Target, a bacterial DUF4258 domain-containing protein: MRVLSEVVITNPRGWAVDTYVIIFLLELKKAVASKQFAVIPREKNNAFLARCGMTPAEREELVAGLTSHDYMSGPEYDRDYPKEQDIWKFKKRFGRREIYIKLKLVTKGNGYYAKCLSFHD

Starting minibinder, 74 residues: NIKEAITFTLVRTALPAARRFRRREQRLQQLQQQQQEGEYDEEEIQQQLQQIQQEDEEDNKILPLIVVGLALLA

Here is the predicted structure of the unmutated complex.
Amino acid sequence: MRVLSEVVITNPRGWAVDTYVIIFLLELKKAVASKQFAVIPREKNNAFLARCGMTPAEREELVAGLTSHDYMSGPEYDRDYPKEQDIWKFKKRFGRREIYIKLKLVTKGNGYYAKCLSFHD
Amino acid sequence: NIKEAITFTLVRTALPAARRFRRREQRLQQLQQQQQEGEYDEEEIQQQLQQIQQEDEEDNKILPLIVVGLALLA
Repeated sequence: MRVLSEVVITNPRGWAVDTYVIIFLLELKKAVASKQFAVIPREKNNAFLARCGMTPAEREELVAGLTSHDYMSGPEYDRDYPKEQDIWKFKKRFGRREIYIKLKLVTKGNGYYAKCLSFHD
Repeated sequence: NIKEAITFTLVRTALPAARRFRRREQRLQQLQQQQQEGEYDEEEIQQQLQQIQQEDEEDNKILPLIVVGLALLA
């Protein structure tokens, strides 16, 4: 009997995931630069900016500056919107805070629109 | 321009591949759980494992093309 722990996926999770994350971030940066980006106006997102004194422009710069080192998990199925694109999660240190960031790229015409679902500690 | 076309192609190729990779990981975890819980058909598990490995091999052919595309953007 073959033990499942001996089954090897030929693309190691770390290397393949890093490549996919880089492509996701490339398109995210393009979307932010072309004003195809918004943060969902949830109370927790708004409250975080007020608490730390961060402006929307500074938040935008932080999101556009994410790297594969900030990657936490994903792509993951969106339980709340099962017909939308997957969620990608990042974690970024900002001073003494750790900011949890949830992003998705939604098709819009011939390109992508970036939604930030979460931006808070 | 050429870099925009490359980026568009990379995104349309890489995002579905990333989703397929995550789905395979989830299926493998489910099979491992079924085997540990003792309620499983050994032949069905081996068939599912073969399908997972075949899908991974097909996507592995795509990954070098993505890497080349990234190098062209550098």

The site comprised a helical stretch of the target from P12 to K30, strand residues including W88, L105 and Y112, and loops bearing P75, D86 and N110. Two binder helices lay against it. All structures and binding effects were computed, not measured, and may be mistaken.

The first mutant combined F8H and L15F in the first helix of the starting design, the initial reference. F8 had grazed target N110, and L15 had rested on target F24 and Y112. With these replacements, the modelled complex seemed more tightly bound, and the mutant became the reference. H8 made no steady contact, whereas F15 added target I23 and L105, suggesting that its ring filled this hydrophobic patch more completely.

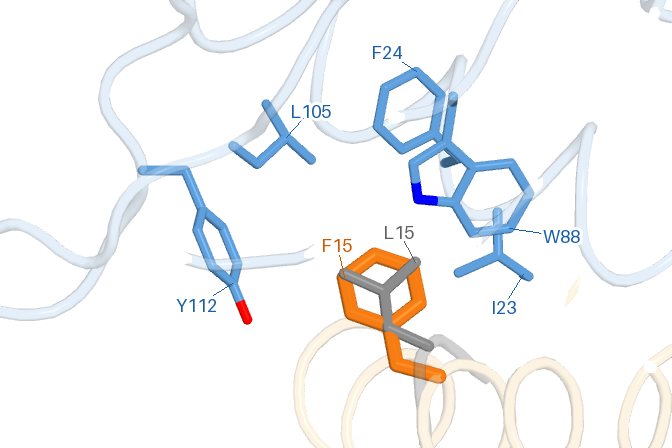
L15F (old side chain gray, new orange) with target I23, F24, W88, L105 and Y112 (blue). Only one of the repeated predictions is pictured each time, with dashes for its possible hydrogen bonds; the discussion ignores those that don't recur across predictions.

T7W and V67S altered residues that had only brushed the target, T7 at L26, E27 and K30, and V67 at T19. Under this variant, interaction was predicted to be essentially unaffected, and the reference stayed. W7 lay against target I23 and L26 and hydrogen-bonded to E27, while S67 remained marginal. The added contacts brought no evident gain.

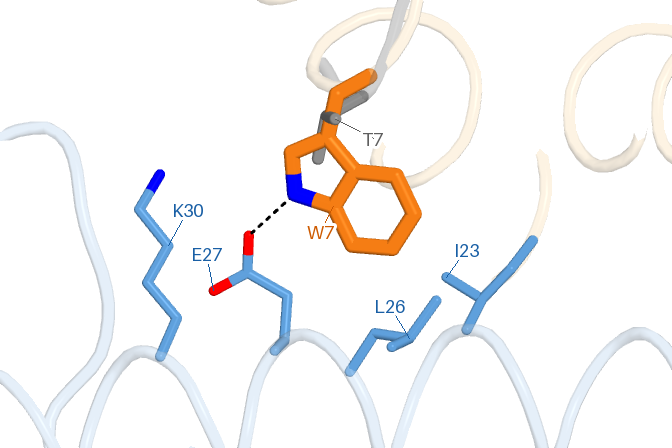
T7W with target I23, L26, E27 and K30.

A18I was paired with L63I. A18 had sat against target Y20, P75 and W88, and L63, in the second helix, against A16, T19 and Y20. The predicted consequence was greatly weakened binding. I18 kept the same neighbours, I63 exchanged target T19 and Y20 for W15, and binder R22 lost its salt bridge to target E76. Either β-branched side chain may have fitted poorly.

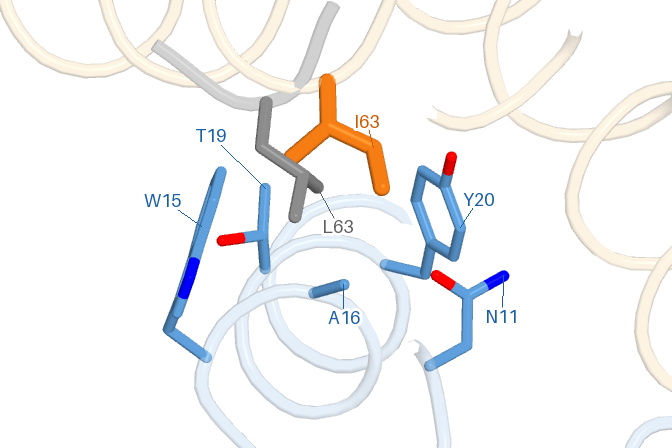
L63I with target N11, W15, A16, T19 and Y20.

F15A, R19H and R22K changed the ring in the hydrophobic patch and the arginines paired with target D86 and E76, respectively. The prediction was reduced binding. The binder shifted: A15 reached only target Y20, H19 hydrogen-bonded to D86, and K22 made glancing contacts. Loss of both the ring and the salt bridges was a plausible cause.

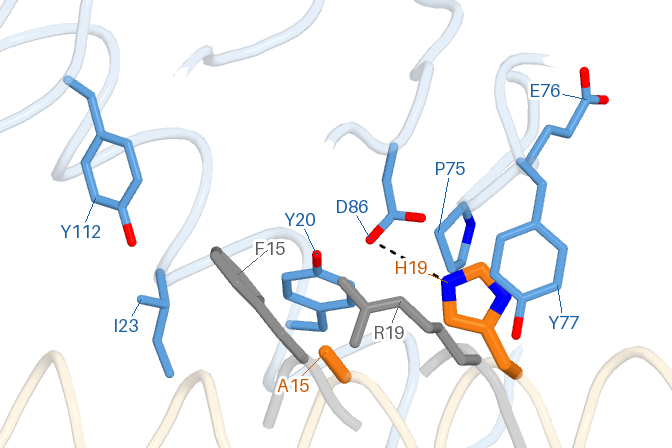
R19H and F15A with target Y20, I23, P75, E76, Y77, D86 and Y112.

L10S, Y40F and L49F came next. L10 had contacted target I23, the loop residue Y40 had skimmed M1, and L49 had contacted L4. With these built in, the target was expected to find the binder a much looser partner. S10 hydrogen-bonded to target E27, F40 had no stable partner, and F49 added V7. Binder L70 also left target I22, so hydrophobic cover of the target helix may have suffered.

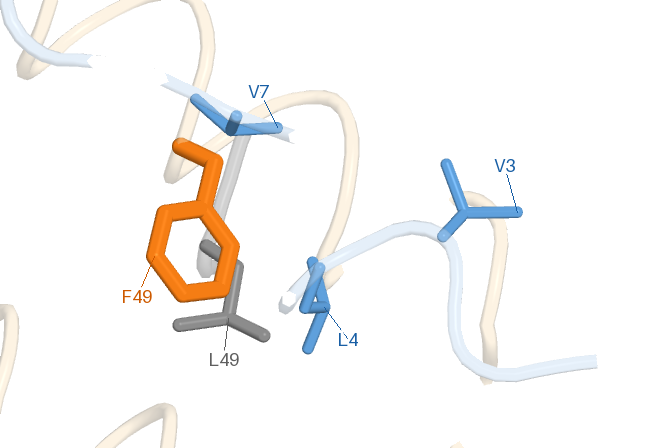
L49F with target V3, L4 and V7.

Y40L, L49N and D56S replaced residues that had lain near target M1, on L4 and near N11, respectively. The predicted affinity roughly equalled that of the reference, which was retained. L40 made no lasting contact, N49 hydrogen-bonded to the backbone of target V8, and S56 grazed P12. None of the original side chains appeared essential.

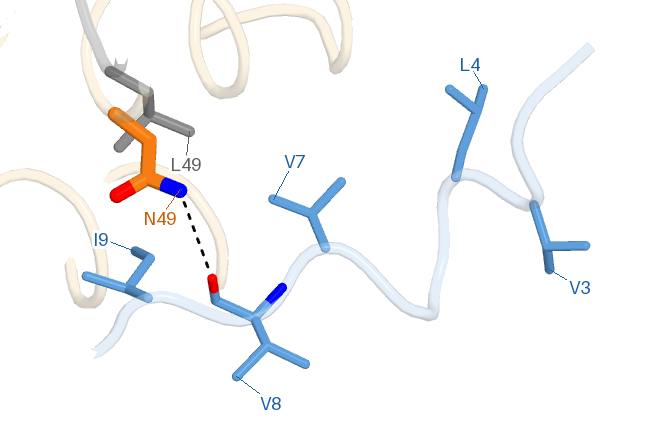
L49N with target V3, L4, V7, V8 and I9.

V11L, A14L and F21E were introduced together. V11 had met target E27 and Y112, A14 had met I23, and F21 had covered R13, A16, V17 and Y20. With these replacements, the modelled complex seemed far more loosely bound. No reliable pose emerged, leaving no contacts to interpret. Crowding by the leucines or a charge replacing the ring could each have been responsible.

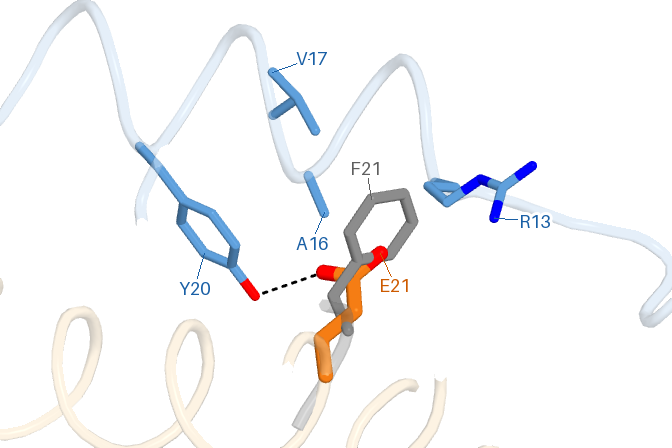
F21E with target R13, A16, V17 and Y20.

L10H and Y40Q again removed the leucine on target I23 and the tyrosine near M1. Under this variant, interaction was predicted to be strongly disfavoured. Neither new residue engaged the target steadily, and binder L70 again left target I22. Since Y40L had been tolerated and L10S had also accompanied a large decline, a polar residue at position 10 was the likelier cause.

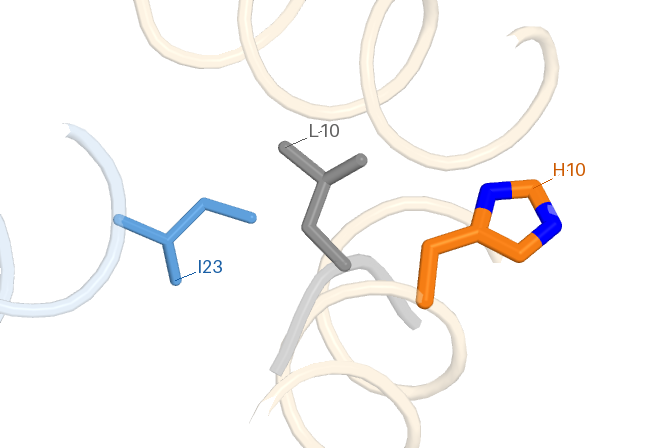
L10H with target I23.

A17M and L49V altered residues resting on target Y20 and L4, respectively. The predicted consequence was strengthened binding, and this mutant became the reference. M17 and V49 kept those partners, while binder H8 now lay against target N110 and Y112 and hydrogen-bonded to the N110 backbone. A small resettling of the binder may have helped, but neither replacement could be credited alone.

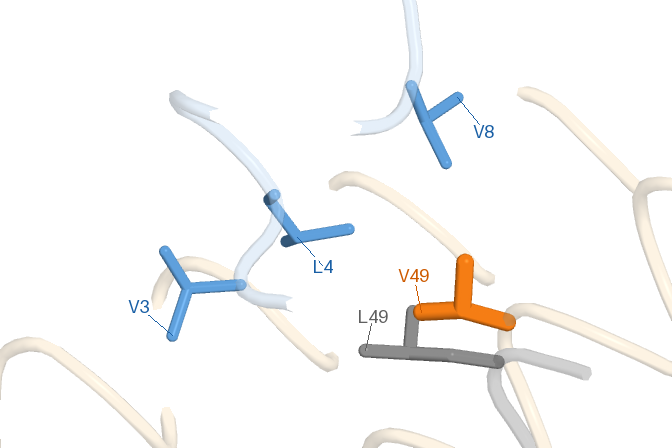
L49V with target V3, L4 and V8.

H8F, V11F and A18G followed. H8 had engaged target N110, G111 and Y112, V11 had contacted I23, E27 and Y112, and A18 had sat against Y20, P75 and W88. The models called for reduced binding. F8 added target T107 but lacked the hydrogen bond, F11 extended to L26 and K30, and G18 made only faint contact. Glycine may have left a gap and destabilised the helix, although F11 could also have been too bulky.

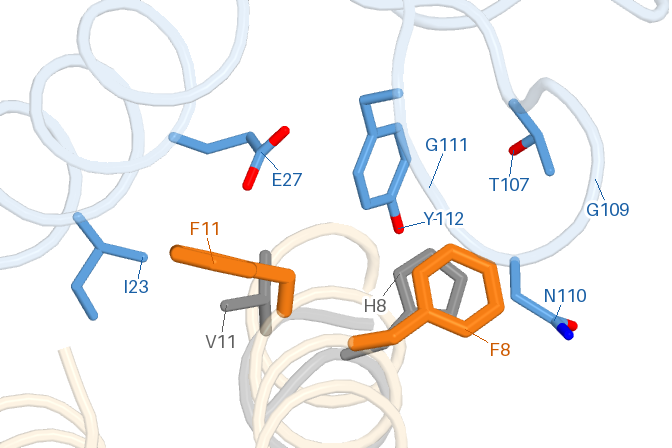
H8F and V11F with target I23, E27, T107, G109, N110, G111 and Y112.

A18V revisited the alanine against target Y20, P75 and W88, together with E25Y, where the glutamate had skimmed V17. Once these were engineered in, the target was expected to find the binder a far looser partner. V18 kept its neighbours and Y25 reached target I9 and P12, but the bridge from binder R22 to target E76 broke, as with A18I. This recurrence suggested little room beyond a methyl group at position 18.

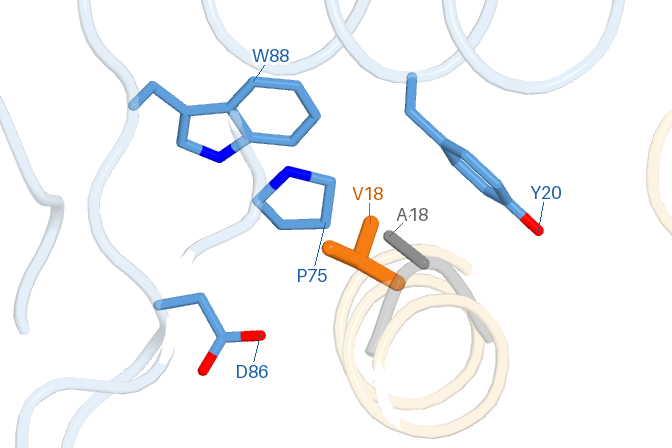
A18V with target Y20, P75, D86 and W88.

T7Q, R19H and D59M were combined. T7 had brushed target E27 and K30, R19 had paired with D86, and D59 had lacked a steady partner. The predicted affinity trailed that of the reference by a wide margin. Q7 hydrogen-bonded to target E27 and the L26 backbone, H19 hydrogen-bonded to D86, and M59 grazed Y20, while binder H8 left target N110 and Y112. The new hydrogen bonds apparently did not compensate for this and the lost salt bridge.

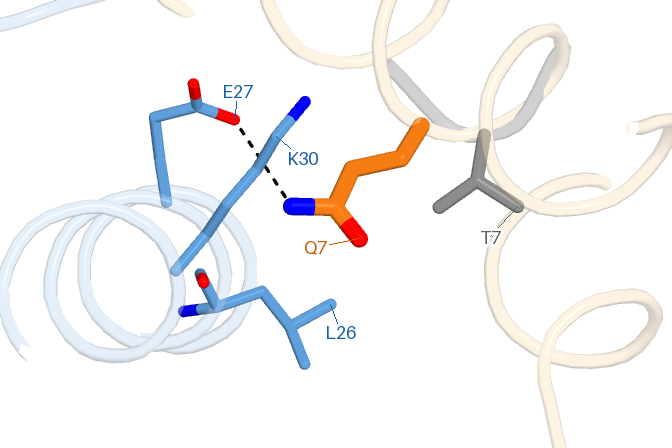
T7Q with target L26, E27 and K30, the old binder superposed on the new pose.

V11A and F15Y changed the valine on target I23, E27 and Y112 and the phenylalanine on F24, L105 and Y112. With this pair, the modelled complex seemed much more loosely bound. A11 retained only target E27, whereas Y15 kept the partners of F15. Lost nonpolar packing at position 11, a hydroxyl in the hydrophobic patch, or both could explain the decline.

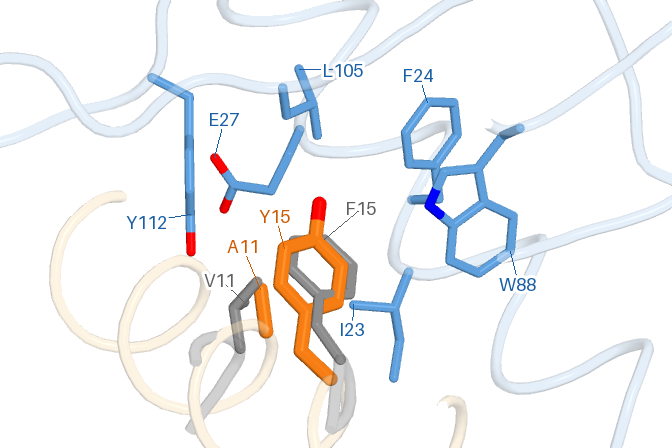
F15Y and V11A with target I23, F24, E27, W88, L105 and Y112.

A5R, H8E and R12Q were then examined. A5 had made no steady contact, H8 had engaged target N110 through Y112, and R12 had grazed Y112. Under this variant, interaction was predicted to be largely unaffected, and the reference stood. R5 stayed free, E8 only brushed target G109 and N110, and Q12 still grazed Y112. The H8 contacts thus appeared dispensable.

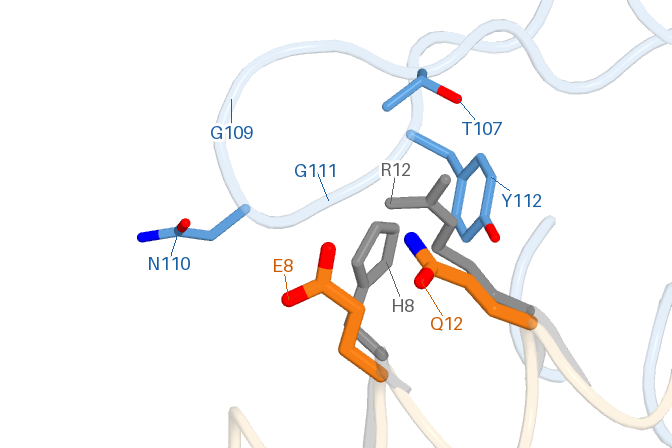
H8E and R12Q with target T107, G109, N110, G111 and Y112.

R19W, Q53K and L63I replaced the arginine paired with target D86, a glutamine skimming V7, and the leucine on W15, A16, T19 and Y20. The predicted consequence was severely weakened binding. The binder could not be placed with confidence. Earlier mutants altered at position 19 or 63 had also declined, making these the likelier culprits.

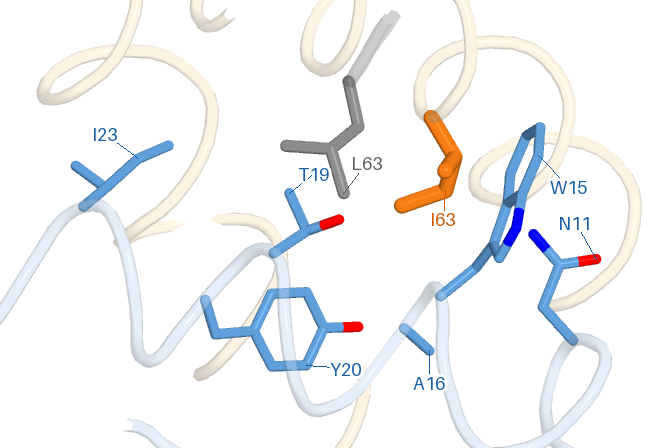
L63I with target N11, W15, A16, T19, Y20 and I23.

In the P16E, R20G and P64A mutant, only P64 had previously held a steady contact, with target W15. The prediction was enhanced binding, and the mutant became the reference. E16 and G20 stayed off the target and A64 scarcely met W15, but binder F15 regained target I23, R22 added G74, and N60 reached W15. Direct contacts of the new residues did not explain the gain; removing a proline from each helix may have improved its geometry.

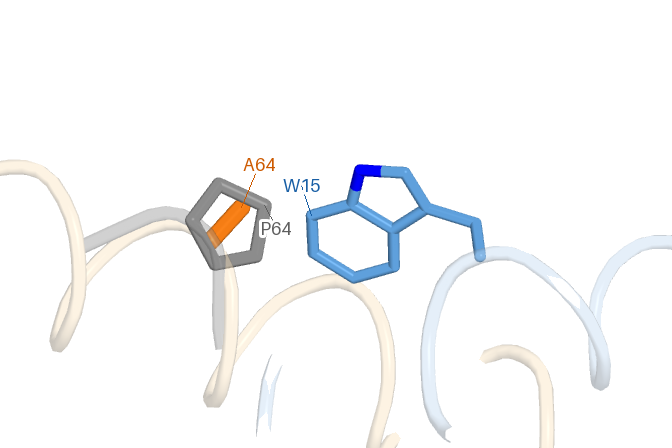
P64A with target W15.

This design was the best overall and was predicted to bind far better than the start. It carried F8H, L15F, P16E, A17M, R20G, L49V and P64A.

Final binder: NIKEAITHTLVRTAFEMARGFRRREQRLQQLQQQQQEGEYDEEEIQQQVQQIQQEDEEDNKILALIVVGLALLA

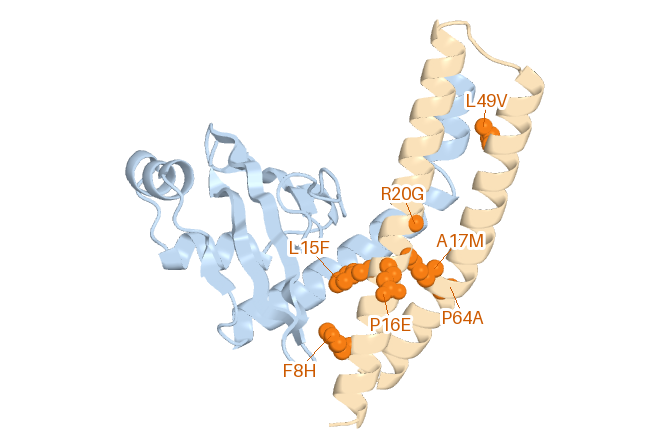
The final complex, with the target pale blue, the binder pale orange and side chains differing from the start as orange spheres.

The predictions favoured a hydrophobic core on the binder's first helix: phenylalanine at 15 against target I23, F24, W88, L105 and Y112, valine at 11 beside it, alanine at 18 against Y20 and P75, and phenylalanine at 21 on A16 and Y20. They also favoured arginines at 19 and 22, paired with target D86 and E76, and leucines at 10 and 63, the latter on target W15, A16 and T19. Binder positions 8, 40 and 49 appeared more permissive, and helices without the internal prolines seemed preferable. Declines accompanied polar residues at 10, resizing at 11 or 18, alanine or tyrosine at 15, loss of R19, glutamate at 21 and isoleucine at 63, although none of these was tested alone.